Client: The target is a DUF1834 family protein: MSAAPFDVAPVQERVRTLVPTLRLVAGAADYAAVKSLADFPAPCAYVVLAAEQYTNAPAGHGRPGEQVPVSQDGAVTFGIVVAVRNYREQRGAQVSQELIAVLGAIRGAVVGYVPPGAGTRPCQLSRGRLADYDAGTALWEDVYTTSQSIGVLA

The starting design is an 83-residue minibinder: GIVYTEEFLEFMAERIRRQFEAIAEELLEEFPGVTEEEIERIIERLVERFRAVIEEQDRLLIPSFEQRQAMREEFERVVARKQ

Here is the predicted structure of the unmutated complex.
């Protein structure tokens, strides 16, 4: 059992494999590095760890300076930011159709997927929204939940 | 509400800052009297503000139009103080 943060790499690889029309599937650092909407290599997706929340678990008291076995369950929130571009944005219908198709494929790959690791559960969609639009590029944000267990000496 | 990891918030703050730096370069043509020191102070305040918005509204990003509007308002305020 690991004590590392939830690893989004298996989700990234699953999206990359099952949605091959995406030109890029990457993470938080690559997402943060993009200066403008026009620079996204659309259609693309960014899978980013957003939050973890663990609950206390029963453990021995131990002595000062010791480490005792602990195993904790946590709720995990990750996001998928999706960029889609359409140069012929006259009424928005074509962008909507393309975005809906890409989102449907990504959601089809991720909803119900059980990530590897201890105590993981099927990913569920929490919410989605169109988060930005400029110069024919739309950014959509989907928020997913899953879980994992972490532990030391356990 | 989502309790974001510090790593996520740092990545988002970095992205927000880069967007504001690009916006400031564009706005300087319209507001040539705004100094580099004033821009730096504006960006510092706005990055802090929008980081808080991400946390308060459970967002993964800030729309570019919100950042442009906020920066324009700050530039206008700076110019007004100089007149």
């Amino acid at each position: 059992m690991s004590a590392a943060p939830f690893d989004v790499a298996p989700v990234q690889e699953r999206v990359r494999t099952l949605v091959p029309t995406l030109r890029l599937v990457a993470g938080a650092a690559d997402y943060a590095a993009v200066k403008s909407l026009a620079d996204f290599p659309a259609p693309c997706a960014y899978v980013v760890l957003a939050a973890e929340q663990y609950t206390n678990a029963p453990a021995g008291h131990g002595r000062p300076g010791e480490q005792v076995p602990v195993s904790q369950d946590g709720a995990v929130t990750f996001g998928i930011v999706v960029a889609v571009r359409n140069y012929r944005e006259q009424r928005g219908a074509q962008v909507s159709q393309e975005l809906i198709a890409v989102l449907g494929a990504i959601r089809g790959a991720v909803v119900g997927y059980v990530p590897p690791g201890a105590g993981t559960r099927p990913c569920q969609l929490s919410r989605g929204r169109l988060a930005d639009y400029d110069a024919g590029t739309a950014l959509w944000e989907d928020v997913y939940t899953t879980s994992q267990s972490i532990g030391v000496l356990a | 509400g989502i309790v974001y990891t510090e790593e996520f918030l740092e990545f988002m703050a970095e992205r927000i800052r880069r967007q504001f730096e690009a916006i400031a370069e564009e706005l300087l043509e319209e507001f040539p009297g705004v100094t580099e020191e004033e821009i730096e102070r504006i960006i510092e305040r706005l990055v802090e503000r929008f980081r808080a918005v991400i946390e308060e509204q459970d967002r993964l990003l800030i729309p570019s139009f919100e950042q442009r509007q906020a920066m324009r308002e700050e530039f206008e305020r700076v110019v007004a103080r100089k007149q």

How does it sit?

Consultant: All structures and binding outcomes here are computed, not measured. The binder's Y4, T5 and F8 lie against a target strand around A50. Along its first helix, F11, M12, R15, R18 and Q19 face the target's stretch from A28 to K35. A binder loop carrying D58 through L61 crosses the target's sheet, and S64, in the binder's third helix, hydrogen-bonds to target D132.

Client: In the first round, after D to E at position 58 and L to M at position 60, how well does it bind?

Consultant: Probably about as well as before, so neither substitution is kept. Binder E58 retains the backbone hydrogen bond to target R127. M60 still bonds to target E141, but trades leucine's packing on G79, V81 and V143 for contact with A50. Their separate effects are unknown.

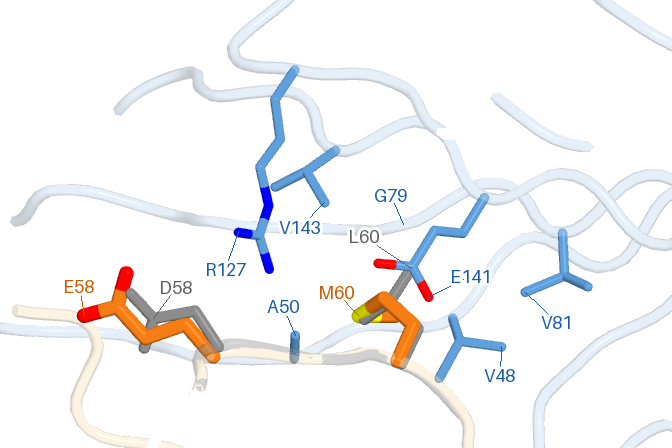
Binder D58E and L60M near target A50, V81, R127 and E141, with old side chains gray, new ones orange and target residues blue. Here and below, any dashes link polar atoms that lie close in one sampled model; the text follows the consensus of the predictions, so the two can differ.

Client: How does R to N at position 18 change affinity?

Consultant: Probably raises it greatly, making this the best design so far. Arginine rests against target A33, whereas asparagine hydrogen-bonds to the backbone of A32. A short amide seems well suited to this exposed backbone. Binder L61 also loses contact with target Y31.

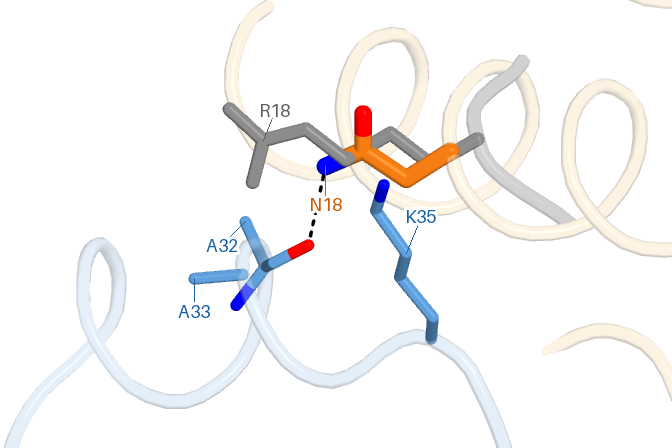
Binder R18N beside target A32, A33 and K35.

Client: Does L to I at position 60 reduce affinity?

Consultant: Yes, predicted affinity falls sharply. In the best design so far, L60 packs on target G79, V81 and E141, and its backbone bonds to Y31 and E141. Isoleucine keeps only the E141 bond and packs on V143 instead. Branching close to the backbone may fit this patch of sheet poorly.

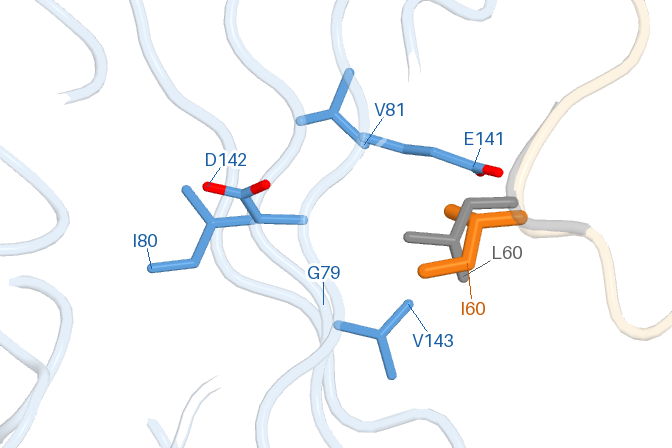
Binder L60I among target G79, V81, E141 and V143.

Client: What's the likely effect of N to Y at position 18?

Consultant: Likely a large loss in binding, so asparagine stays. Tyrosine lies against target A33 and K35 but gives up the hydrogen bond to A32, which apparently matters more than the extra surface.

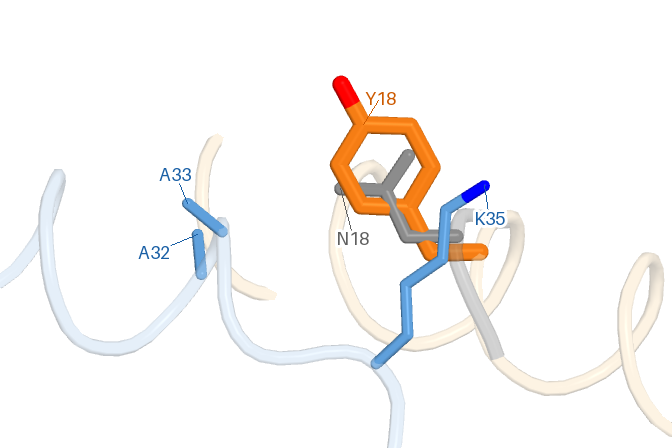
Binder N18Y next to target A32, A33 and K35.

Client: Say we put R to G at position 15 into the binder. Gain, loss, or no real change?

Consultant: A large predicted loss. Binder R15 packs on target Y31 and A32 and hydrogen-bonds to the backbones of Y31 and V34. Glycine has no side chain for either job and can destabilize a helix. The variant cannot be placed reliably, so its contacts are uncertain.

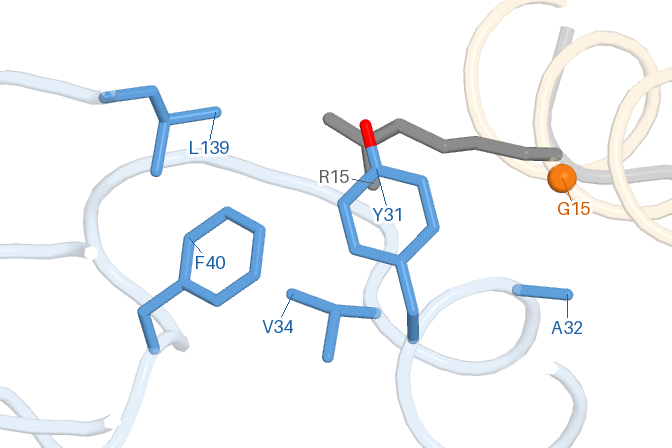
Binder R15G near target Y31, A32 and V34.

Client: Does a variant with F to M at position 11 and L to N at position 60 lose affinity?

Consultant: Yes, a great deal in the prediction, and the pair is dropped. Binder M11 keeps target A28 and A32 and swaps A29 for Y31. N60 contacts E141 but loses the G79 and V81 packing and the Y31 bond. A polar amide may suit that nonpolar patch badly, though this round cannot separate the substitutions.

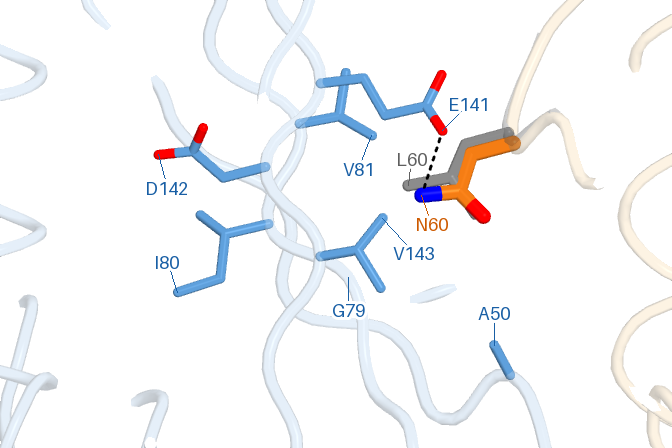
Binder L60N near target G79, V81 and E141.

Client: After S to W at position 64, how well does it bind?

Consultant: Probably far less well. Serine bonds to target D132 through both backbone and side chain. Tryptophan keeps the backbone bond and leans on D134. A bulky ring seems a poor replacement for a small hydroxyl beside two aspartates.

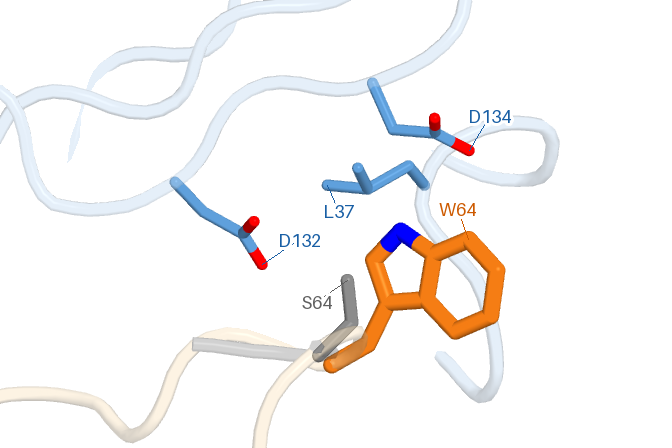
Binder S64W beside target D132 and D134.

Client: How does L to R at position 61 change affinity?

Consultant: Probably lowers it greatly. Arginine keeps leucine's packing on target A131 and L139, and adds a salt bridge with D132 and a backbone bond to E141. Those contacts don't explain the loss. Fitting a long, charged side chain here may cost more than it returns.

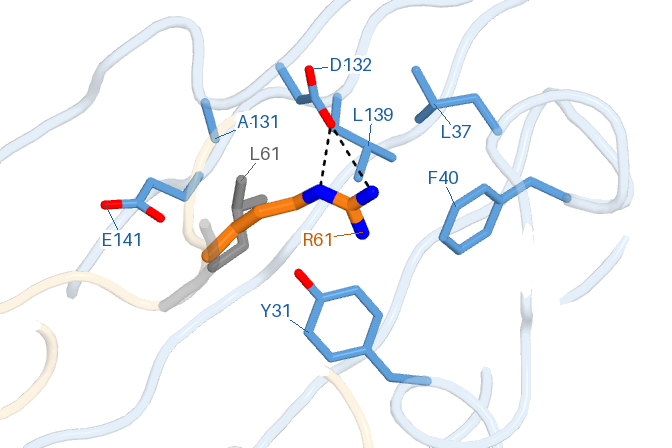
Binder L61R among target A131, D132, L139 and E141.

Client: Does R to Y at position 15 reduce affinity?

Consultant: Yes, it seems to drop steeply. Tyrosine still packs on target Y31 and A32, but both hydrogen bonds to the target's backbone disappear. Together with the glycine result, this suggests that arginine's reach and hydrogen-bond donors are what count.

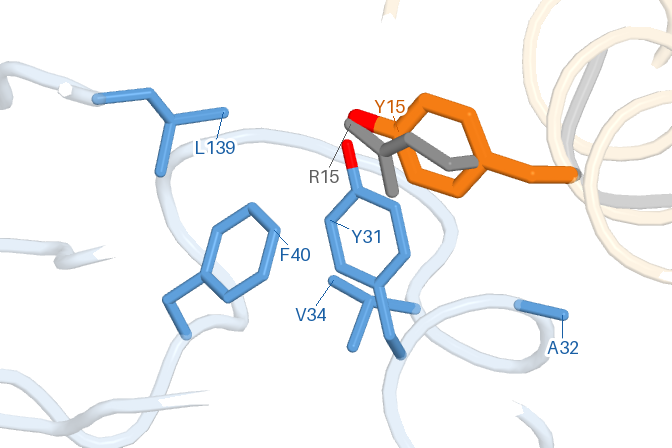
Binder R15Y facing target Y31, A32 and V34.

Client: What's the likely effect of F to M at position 11 alone?

Consultant: Likely a gain, and it joins N18 in the best design so far. Methionine packs on target A28, Y31 and A32, where phenylalanine meets A28, A29 and A32. Binder M12 loses its own Y31 contact. The flexible chain may follow the target's helix better than a rigid ring. This also points to N60 as the trouble in the earlier pair.

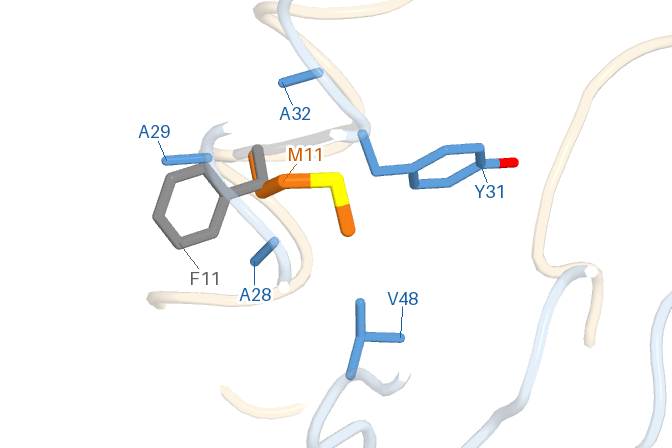
Binder F11M against target A28, A29, Y31 and A32.

Client: Say we combine Q to E at position 57 with L to A at position 61. Gain, loss, or no real change?

Consultant: A predicted gain, and both are carried forward. Binder Q57, in the second helix, has no lasting target contact, while E57 just grazes the oppositely charged R129. A61 gives up packing on target A131 and L139 and gains a backbone bond to E141. Charge attraction or a less crowded loop could be helping, but neither substitution can take the credit alone.

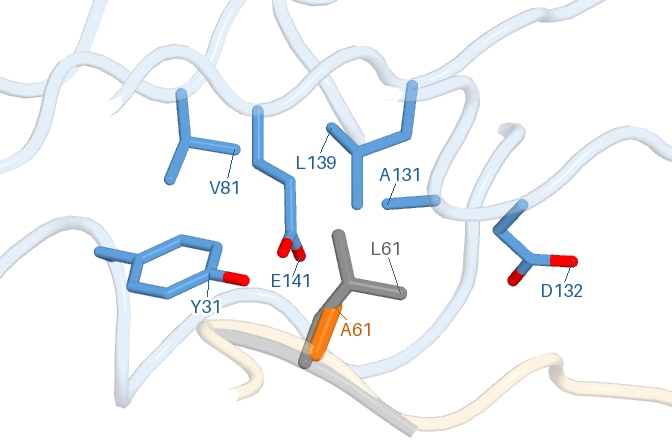
Binder L61A near target A131, L139 and E141.

Client: Does the variant with S to Q at position 64 lose affinity?

Consultant: No, predicted affinity is preserved, and serine stays. Glutamine loses the side-chain bond to target D132 but keeps the backbone one. It also reaches S36 and hydrogen-bonds to the backbone of L37, which may compensate.

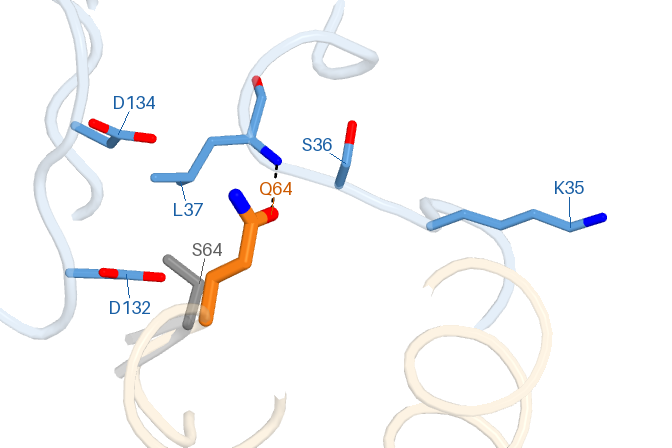
Binder S64Q near target S36, L37 and D132.

Client: After L to I at position 60, now in the best design so far, how well does it bind?

Consultant: Probably less well, though the drop is smaller than last time. Isoleucine now keeps both backbone bonds and packs on target V81 and E141, but still misses G79. Leucine's shape appears to cover this spot better.

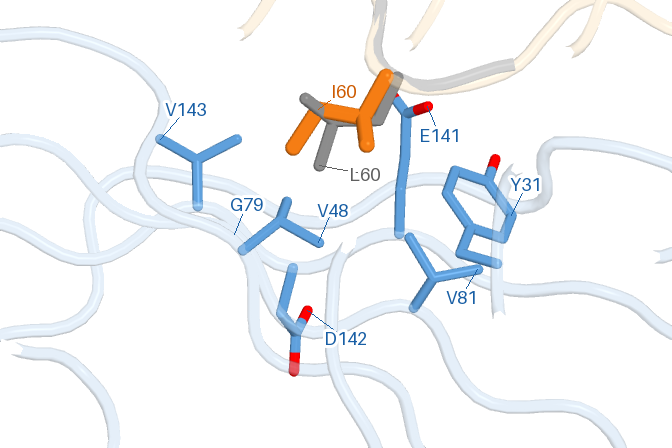
Binder L60I near target Y31, G79, V81 and E141.

Client: How does R to P at position 59 change affinity?

Consultant: Probably lowers it greatly. Binder R59 sits near the like-charged target R129. Proline removes that pairing and only brushes R129 and E141, while binder R15 and A61 gain hydrogen bonds to target Y31 and R129, respectively. The contacts don't account for the loss, but proline's rigid backbone might strain the loop.

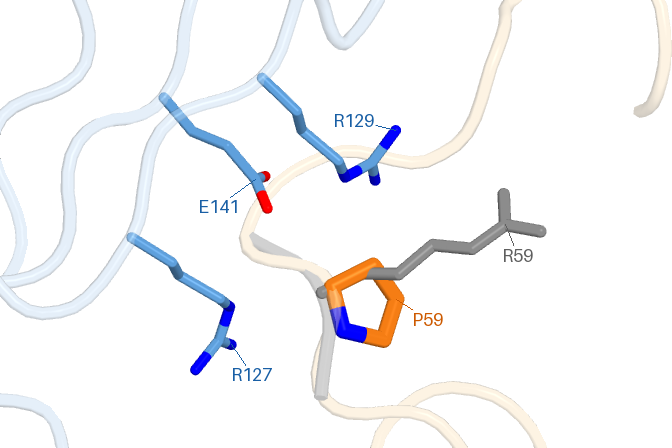
Binder R59P near target R127, R129 and E141.

Client: Do M to F at position 11 and S to R at position 64 together reduce affinity?

Consultant: Yes, it seems to decrease. Binder F11 trades target Y31 back for A29, and R64 keeps only the backbone bond to D132, forming no salt bridge. Undoing the favorable methionine could explain the loss, so arginine's share is unclear.

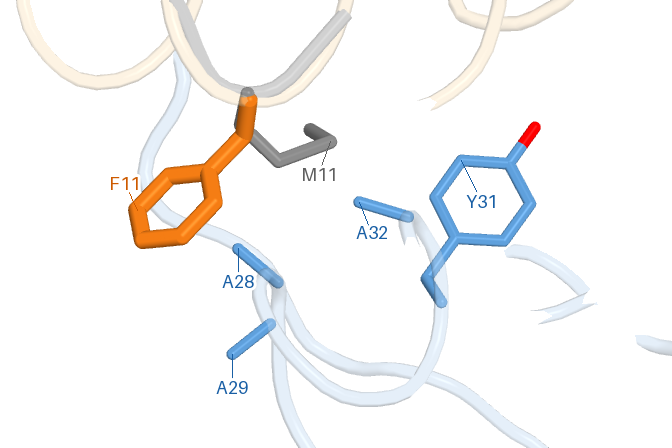
Binder M11F against target A28, A29, Y31 and A32.

Client: What's the likely effect of S to E at position 64?

Consultant: Likely no real change, so serine remains. Like glutamine, glutamate touches target S36, bonds to the backbone of L37 and keeps its own backbone bond to D132. The nearby negative charges of D132 and D134 seem to be tolerated.

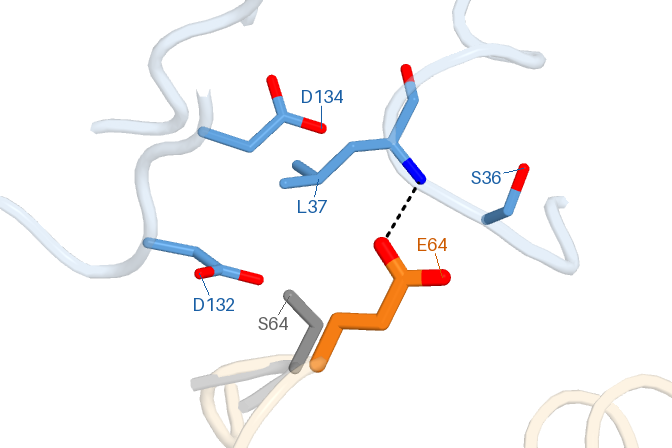
Binder S64E among target S36, L37, D132 and D134.

Client: Say we put in S to P at position 64. Gain, loss, or no real change?

Consultant: A large predicted loss. Proline has neither a hydroxyl nor a backbone NH, and both hydrogen bonds to target D132 vanish. Binder P63 and P64 merely rest against that aspartate, apparently a poor exchange.

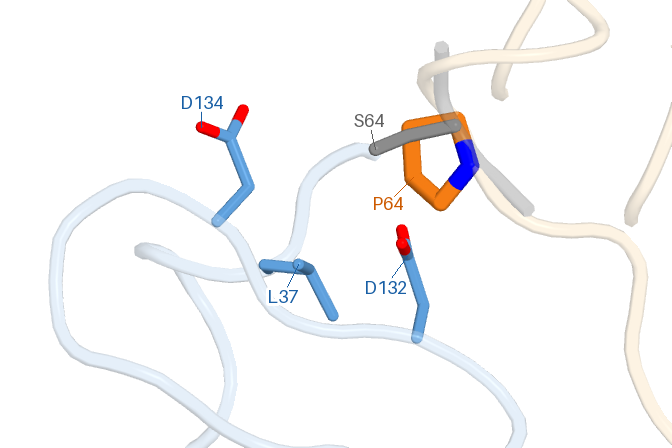
Binder S64P beside target D132 and D134.

Client: Does the best design so far lose affinity with N to Y at position 18?

Consultant: Yes, a loss is predicted, though milder than before. Tyrosine again trades the bond to target A32 for packing on A33 and K35, so the preference for asparagine holds in both settings.

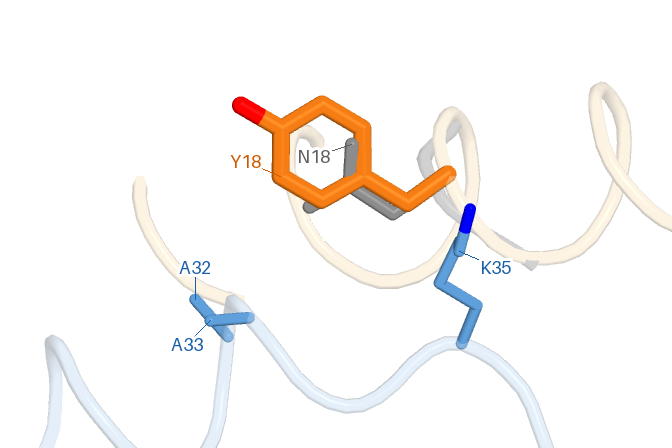
Binder N18Y alongside target A32, A33 and K35.

Client: Which design comes out best overall?

Consultant: The one carrying M11, N18, E57 and A61: GIVYTEEFLEMMAERIRNQFEAIAEELLEEFPGVTEEEIERIIERLVERFRAVIEEEDRLAIPSFEQRQAMREEFERVVARKQ

It is predicted to bind far better than the starting design, with a confidently modelled interface. That interface also has binder E14 against target A32, binder A22 against target K35, and a salt bridge from binder R68 to target D134.

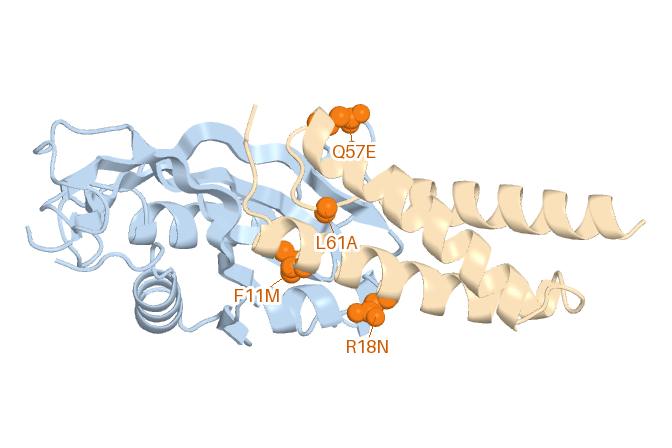
The whole final complex, with the target pale blue, the binder pale orange and side chains that differ from the start as orange spheres.

Client: So what does this target want from a binder?

Consultant: Along the target's A28 to V34 stretch, the predictions favor flexible, nonpolar methionine at binder position 11, with arginine at 15 and asparagine at 18 to hydrogen-bond to the target's backbone. Aromatic rings fare worse at all three.

Over the sheet, they favor leucine at binder position 60, covering target G79 and V81, with loop backbone bonds to E141. Methionine there is tolerated alongside E58. Glutamate at 57 and a small alanine at 61 are favored as a pair.

Binder position 64 suits a polar residue that keeps the backbone bond to target D132 and adds another hydrogen bond, as serine, glutamine and glutamate do. Binder Y4, T5 and F8 hold the strand around target A50, though no round varies them.

The predictions argue against glycine at binder position 15, proline at 59 or 64, isoleucine and probably asparagine at 60, arginine at 61 and tryptophan at 64.